# Fitting a helical minibinder to a plasmid activator from Actinomycetes

A methionine, long, flexible and greasy, sits between a valine and a proline in a valine-rich stretch of our target, the plasmid replication, integration and excision activator from Actinomycetes. Our binder is a 94-residue helical miniprotein. Every structure and binding effect here is a model's prediction, and none is an experimental finding.

Target: MAVPYGSRFGASFDQVFPMGALMIGEVAPDMEYLSPEDKARGKQPKQRVDERSGKRQWKVVVTDPSAEKERDASVTVTVLADAQPVPPQAVQVMPGVDVRPVAFDGLTVEPRVMGDRYKYQGFTIRATGLLSPQVGTKRAAEKPEQKAA

Starting binder: GKFSEELWKLIAKNFTILLRAFIQLALAGDFDGDINFDDVIDRFFDRVEDRYPDIDDDQRREFRDFLRENVFPRLFKVFREFREAYRDFREALQ

Folding the sequences together gives this model.
């Protein structure tokens, strides 16, 4: 039997982003789309929630240096978290353009048919955390818990 | 003028293409080797020329000089931090 739709496959950060991931812009809430009929009825958009985990969805857009096609170079990762993920500090490269090297915890990939009129194969990429790459490597070395003030 | 402003906006909107070209060449050259900036610029313009097909040779030279003086020093800094951050991450995953 073929893999059913909606299947999520775990993957390591290095498998998905073998040349790393550079965050562009800011973390944004993943808001539901409202049809014109829904808007006419006065429906308000809500932040999407992942039904499997119950977590809120956040969009993090990264550039993927390893991508072969430009369509695949700008990658949106959906981060599943109740609180808005806090990205690492940016490096300003030029006015209005900031770059942040990032890593992701708990990556999964879901194959999808994308597009509306003209279909193509894509992936929904999800994570459970947004990290700096250096913090990600230090997760393997446990640190003493810090006391909150 | 109008062209200079639109070229600057094009670079900003497509910065990820410039950054990707730079990283790919730097990784291929082991970063400590020679980086051919003309290859970075050529890859950038190849990817954006559909949006800006009338960029002439004088404008490309002006753009090259601007990148060398104002953008590439910051790209080197970003890339060095990128390499150091991800090198440790890859070693922890091996």
């Amino acid at each position: 039997m073929a893999v059913p739709y909606g299947s999520r496959f775990g993957a390591s950060f290095d498998q998905v982003f073998p040349m790393g991931a550079l965050m562009i812009g800011e973390v944004a809430p993943d808001m539901e789309y409202l049809s014109p009929e829904d808007k006419a009825r006065g429906k308000q958009p809500k932040q999407r929630v992942d039904e499997r985990s119950g977590k809120r969805q956040w969009k993090v857009v990264v550039t993927d240096p390893s991508a072969e096609k430009e369509r695949d170079a700008s990658v949106t990762v959906t981060v599943l978290a109740d609180a808005q993920p806090v990205p690492p500090q940016a490096v300003q490269v030029m006015p209005g353009v900031d770059v942040r090297p990032v890593a992701f915890d708990g990556l999964t990939v879901e194959p999808r048919v994308m597009g509306d009129r003209y279909k193509y194969q894509g992936f929904t990429i999800r994570a459970t955390g947004l990290l700096s790459p250096q913090v990600g490597t230090k997760r393997a070395a446990e640190k003493p818990e810090q006391k909150a003030a | 003028g109008k062209f200079s402003e639109e070229l600057w906006k094009l670079i900003a909107k497509n910065f990820t293409i410039l950054l990707r070209a730079f990283i790919q060449l730097a990784l291929a050259g082991d970063f400590d080797g020679d980086i051919n900036f003309d290859d970075v610029i050529d890859r950038f313009f190849d990817r954006v020329e559909d949006r800006y097909p009338d960029i002439d040779d004088d404008q490309r030279r002006e753009f090259r000089d601007f990148l060398r003086e104002n953008v590439f020093p910051r790209l080197f800094k970003v890339f060095r931090e990128f390499r150091e951050a991800y090198r440790d991450f890859r070693e922890a995953l091996q």

Each candidate is made from the best design so far, the template, and compared with it. The starting binder is the first template, and it has no well-defined position on the target.

## The binder's second and third helices

We begin with lysine in place of Arg47, in the binder's second helix. Against the template, predicted binding is about equivalent. The mutation trades one long positive side chain for another, neither version docks convincingly, and the template stays.

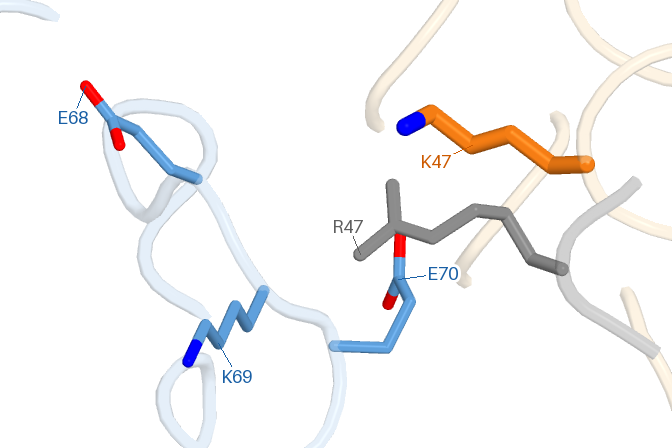
Lysine in place of Arg47 with target Glu68, Lys69 and Glu70; in close-ups the old side chain is gray, the new one orange and the target's residues blue. Dashes in these pictures mark polar contacts in a single prediction; the discussion ignores those that don't recur across predictions.

Glutamine in place of Arg74, in the third helix, is thought to leave the binder about as able to bind. The neutral glutamine does find somewhere to rest, against target Val93, but that brings no clear gain and we do not keep it.

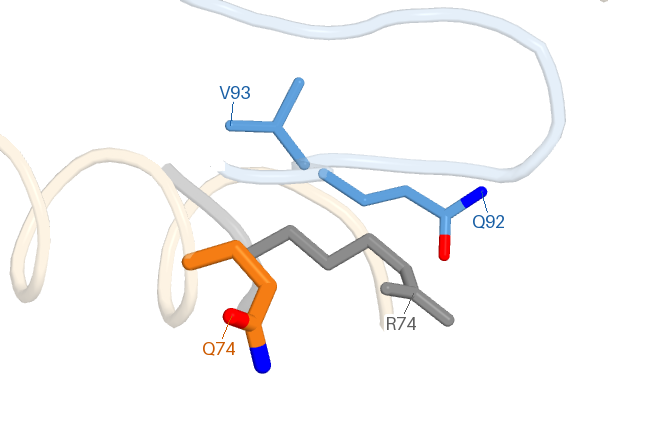
Glutamine in place of Arg74, with target Gln92 and Val93.

If we put glutamine in place of its neighbor Leu75, binding is expected to go down. Replacing a hydrocarbon with a polar amide could disturb the binder's core or a potential binding face. With neither design reliably docked, we cannot tell which.

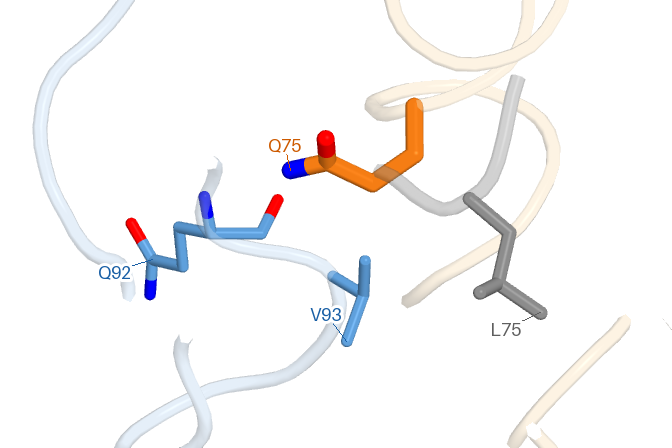
Glutamine in place of Leu75, with target Gln92 and Val93 and the old binder laid onto the new pose.

## The binder's first and third helices

The next candidate has glutamate in place of Ile23 and valine in place of Leu27 in the first helix, with phenylalanine for Tyr86 and leucine for Asp88 in the third. Its predicted binding is impaired. It puts a charge at a hydrophobic position and removes a hydroxyl, but it has no settled placement, and no single mutation can be blamed.

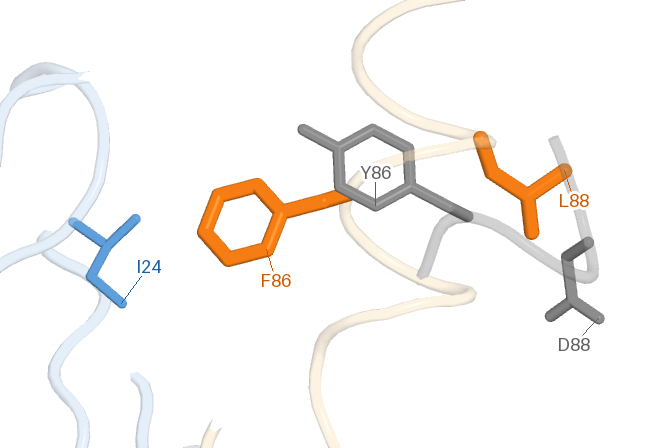
Phenylalanine in place of Tyr86 and leucine in place of Asp88, with target Ile24 and the old binder laid onto the new pose.

In the first helix, tyrosine in place of Phe15 leaves modelled binding much as it is. The ring survives and gains a hydroxyl. The binder's position remains uncertain, so this says little about what a formed interface would tolerate.

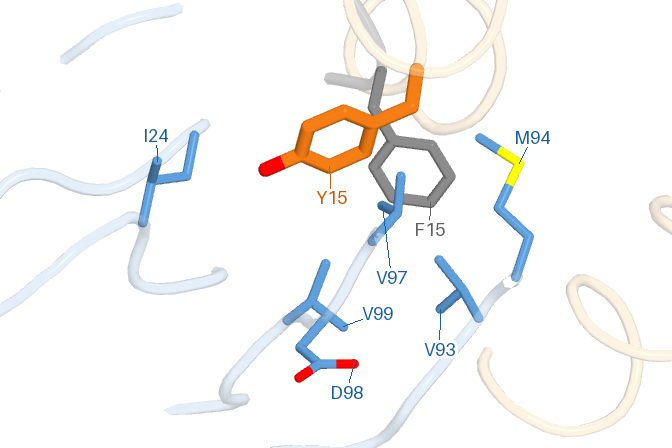
Tyrosine in place of Phe15, with target Ile24, Val93, Met94, Val97 and Val99.

Now take leucine in place of Phe15, asparagine in place of Tyr86, isoleucine in place of Arg90 and asparagine in place of Ala92. Relative to the template, predicted binding is weaker. Losing both aromatic rings may matter, though there are no dependable contacts to check that against.

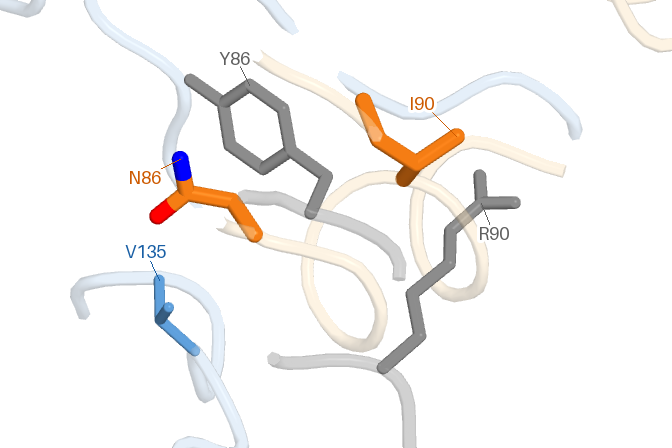
Asparagine in place of Tyr86 and isoleucine in place of Arg90, with target Val135 and the old binder laid onto the new pose.

A candidate with arginine in place of Gln24, alanine for Val71, arginine for Phe89 and valine for Leu93 is expected to bind about as well as the template. It adds positive charge and sheds hydrophobic bulk, yet still finds no definite site.

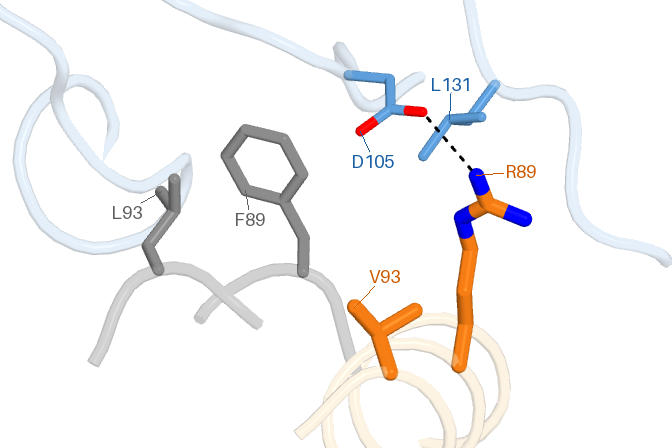
Arginine in place of Phe89 and valine in place of Leu93, with target Asp105 and Leu131 and the old binder laid onto the new pose.

If we combine valine in place of Ile23, tyrosine for Leu27, leucine for Val71 and leucine for Glu81, predicted binding stays roughly flat. Contacts do appear: the binder's Val23 meets target Pro65, its Tyr27 meets target Met19 and its Leu71 meets target Val93, while its Leu81 has no consistent partner. They yield no clear advantage, so the starting binder remains the template.

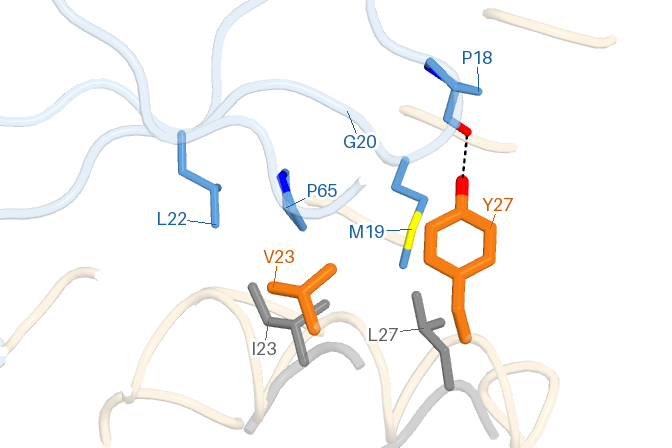
Tyrosine in place of Leu27 and valine in place of Ile23, with target Met19, Gly20, Leu22 and Pro65.

## Around target Pro65 and Glu70

With leucine in place of Arg20, in the first helix, predicted binding is improved. The previously unplaced binder now docks, with Leu20 lying against Pro65 in a target loop and Ala73 in a target helix. A proline ring and an alanine methyl offer a nonpolar surface, which plausibly suits leucine better than a charged group that is costly to strip of water. This becomes the template.

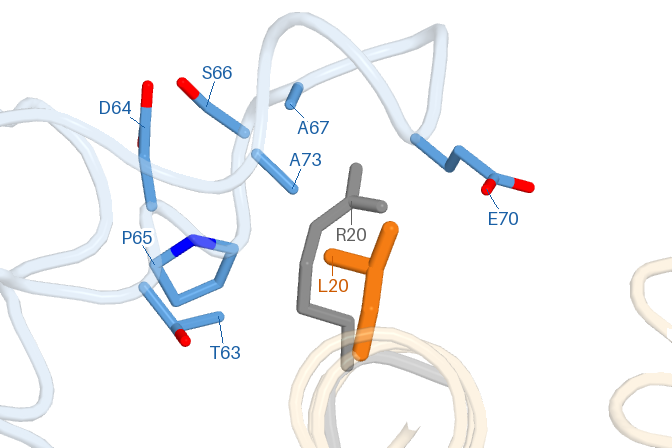
Leucine in place of Arg20, with target Thr63, Pro65, Glu70 and Ala73.

On this background, lysine in place of Arg47 strengthens modelled binding. Either side chain only grazes target Glu70, so the local contact does not explain it. The differences lie in the first helix, where the binder's Thr16 now meets target Ser74 and its Leu20 reaches target Thr63, perhaps through a small shift in seating. We keep Lys47. The same mutation was neutral in the undocked binder, so its value evidently depends on context.

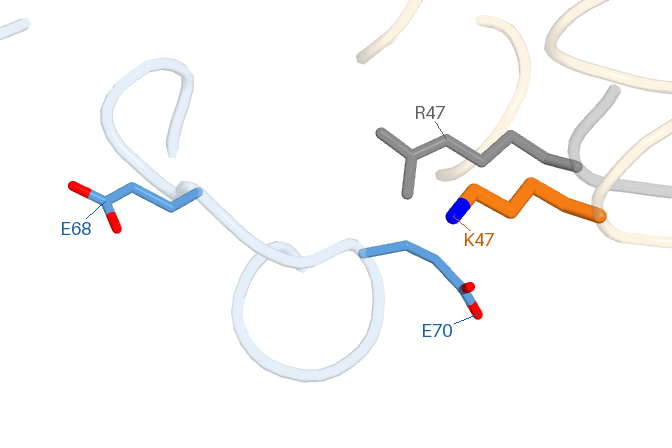
Lysine in place of Arg47, with target Glu68 and Glu70.

Next comes arginine in place of Gln24, and predicted binding is weaker than the template's. The binder's glutamine hydrogen-bonds to the target backbone at Pro65 and Ala67, whereas arginine holds only Ala67. New contacts, from the binder's Phe15 to target Ile24 and from its Leu20 to target Glu70, do not compensate. An amide can both donate and accept hydrogen bonds, and may fit this loop better than the longer, donor-only arginine.

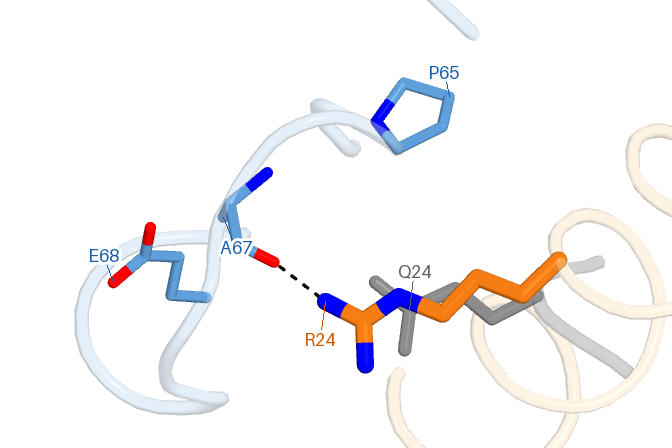
Arginine in place of Gln24, with target Pro65, Ala67 and Glu68.

## The first helix, from target Met94 to Pro65

Methionine in place of Phe15 is predicted to leave the binder far less able to bind. In the template the ring lies against target Val93, Met94, Val97 and Val99; with methionine, the whole binder loses its defined placement. Both side chains are hydrophobic, so the patch probably needs the breadth and rigidity of a ring.

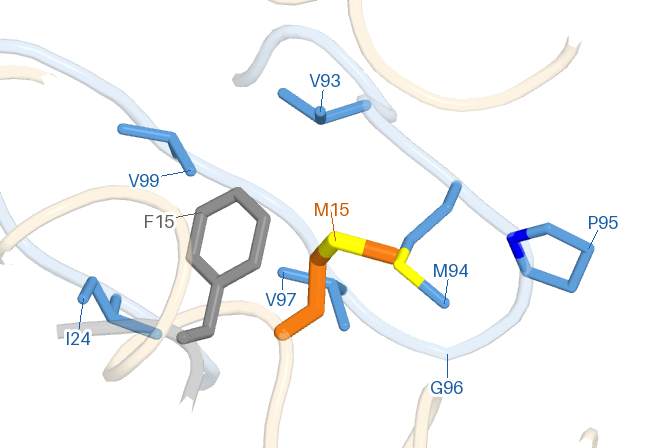
Methionine in place of Phe15, with target Val93, Met94, Val97 and Val99 and the variant laid onto the earlier design's pose.

If asparagine goes in place of Gln24, binding is expected to fall sharply. The amide is the same but its tether is one carbon shorter. The backbone hydrogen bonds vanish, leaving a glancing touch on target Pro65, and the binder's Phe15 also slips off target Met94. Taken with the arginine result, this suggests that position 24 needs the right group at the right reach.

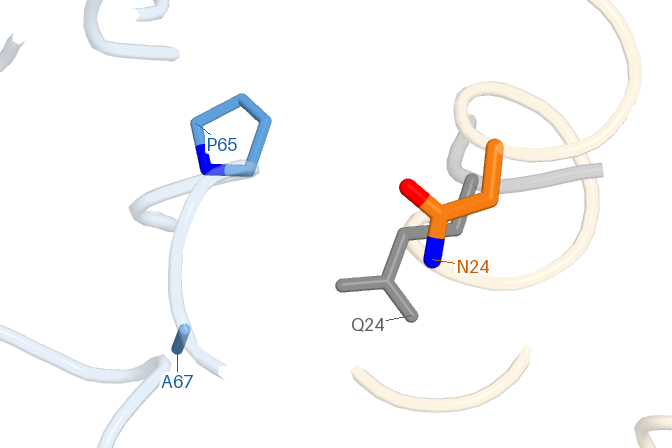
Asparagine in place of Gln24, with target Pro65 and Ala67.

With phenylalanine in place of Ile23, modelled binding is severely impaired. The isoleucine nestles against target Leu22 and Pro65, while the variant no longer docks reliably. The ring is likely too bulky for this spot, where the smaller valine could still meet the proline in an earlier candidate.

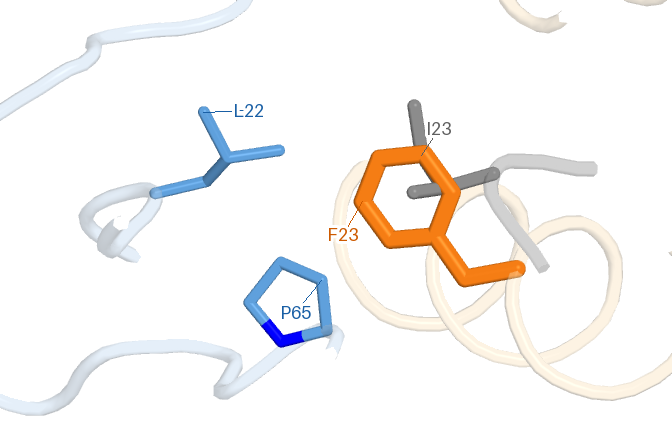
Phenylalanine in place of Ile23, with target Leu22 and Pro65.

Across the first and third helices, alanine in place of Phe15, methionine for Ile23, glutamine for Asn70 and phenylalanine for Leu93 together weaken predicted binding greatly. Again the docking dissolves. In the template, Asn70 only brushes target Val93 and Leu93 has no lasting contact, so suspicion falls on the well-packed Phe15 and Ile23, although this candidate cannot separate the effects. The template with Leu20 and Lys47 stands.

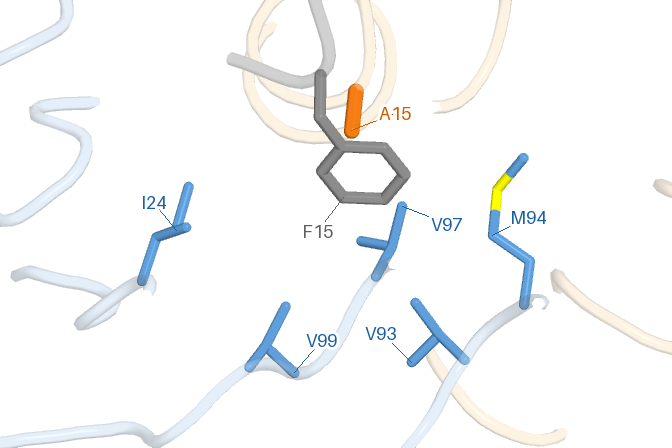
Alanine in place of Phe15, with target Ile24, Val93, Met94, Val97 and Val99.

## The third helix, the target's Met19 loop and its Val93 strand

With tyrosine in place of Phe82, predicted binding is stronger than the template's. The ring stays against target Met19, Leu22 and Pro65, gives up target Gly20, and now hydrogen-bonds to the backbone of Met19. The added hydroxyl probably pays because it finds a partner while most of the packing survives. Elsewhere, the binder's Phe15 gains target Ile24, its Ala85 gains target Pro101, and its Leu20 loses target Ala73. We carry Tyr82 forward.

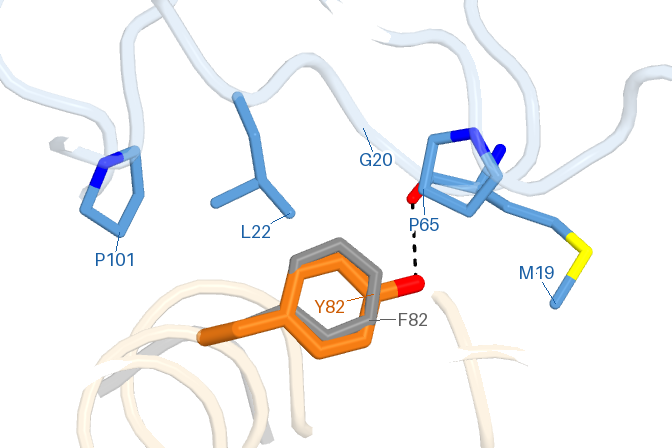
Tyrosine in place of Phe82, with target Met19, Gly20, Leu22, Pro65 and Pro101.

A candidate with glutamine in place of Trp8, histidine for Thr16, tyrosine for Phe66 and asparagine for Arg74 is predicted to be better able to bind. In the first helix the contacts narrow: Gln8 keeps target Met94 but not Pro95, and His16 keeps target Ser74 but not Thr63 or Ala73. In the third they widen. Tyr66 reaches target Met94, where phenylalanine had no steady partner. Asn74 preserves the arginine's packing on target Val93 and its hydrogen bond to the Gln92 backbone, and adds a bond to the Val93 backbone, as suits a short amide beside a strand.

The binder's Val71 also meets target Met94, its Lys47 settles against target Glu70, and its Leu20 regains target Ala73, while its Phe15 lets go of target Ile24. A closer fit along the strand may explain the gain, but no one mutation can claim it. All four enter the template.

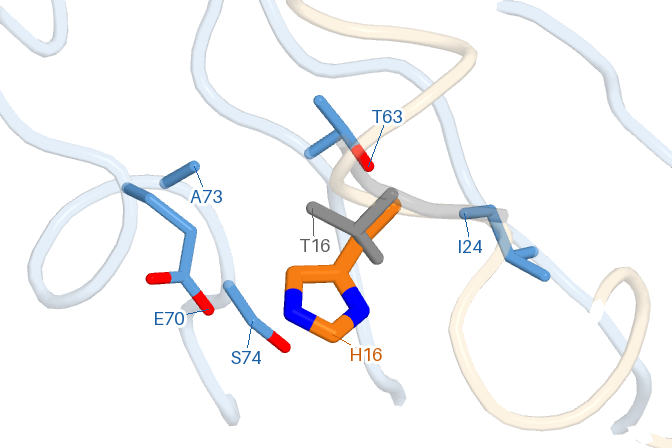
Histidine in place of Thr16, with target Thr63, Ala73 and Ser74.

If proline goes in place of Arg87, computed binding stays about level. Neither residue holds a contact with the target. Proline tends to distort helices, and the binder's nearby Phe89 does lose target Asp14, but without a clear cost. We leave Arg87 alone.

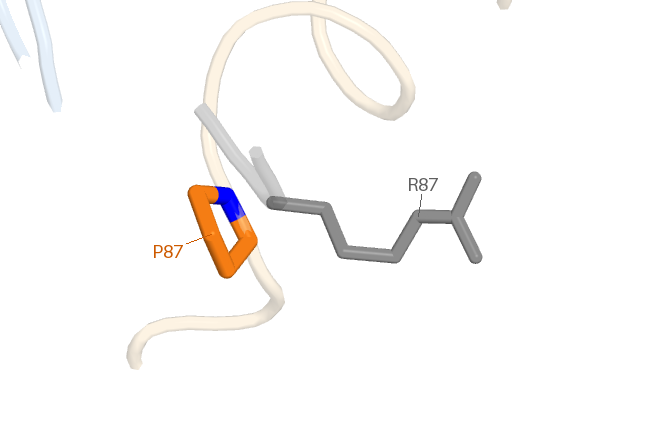
Proline in place of Arg87, with no target residue close enough to be drawn.

## The assembled interface

The best design carries Gln8, His16, Leu20, Lys47, Tyr66, Asn74 and Tyr82. It is predicted to bind far better than the starting binder, with a confidently modelled interface.

Final binder: GKFSEELQKLIAKNFHILLLAFIQLALAGDFDGDINFDDVIDRFFDKVEDRYPDIDDDQRREFRDYLRENVFPNLFKVFREYREAYRDFREALQ

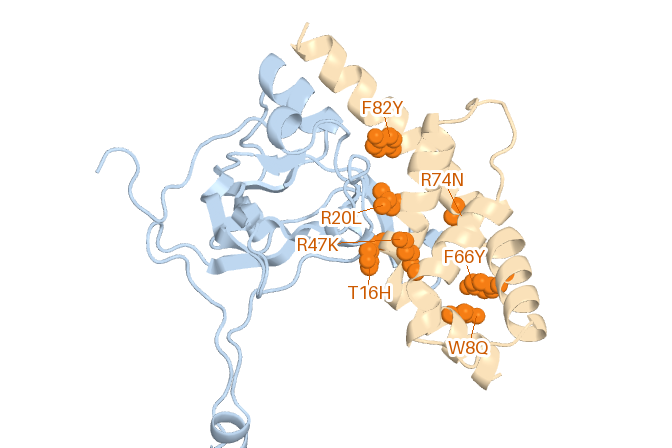
The whole final complex, with the target pale blue, the binder pale orange and the side chains that differ from the start as orange spheres.

The predictions favor a first helix that spans two hydrophobic areas of the target. The binder needs a broad ring at position 15 for the Val93, Met94, Val97 and Val99 patch, and compact aliphatic residues, Leu20 and Ile23, around target Pro65. Beside them, its Gln24 has the reach to hydrogen-bond to the loop backbone. On the second helix, lysine at 47 is preferred once the binder is docked, for unclear reasons.

On the third helix, the models favor polar groups that meet target backbone: Tyr82 at the Met19 loop and, on evidence shared with other mutations, Asn74 at the Val93 strand. The binder's Leu75 and Val78 pack along the target's valines, its Tyr86 bonds to the backbone of target Ala21 and Val102, and its Phe89 covers target Phe13, though these roles are not isolated in a docked design.

The predictions argue against losing the ring at binder position 15, putting arginine at 20 or a bulky ring at 23, swapping Gln24 for asparagine or arginine, and putting glutamine at 75. This target appears to want well-fitted nonpolar packing, edged by neutral polar side chains of just the length to reach its backbone.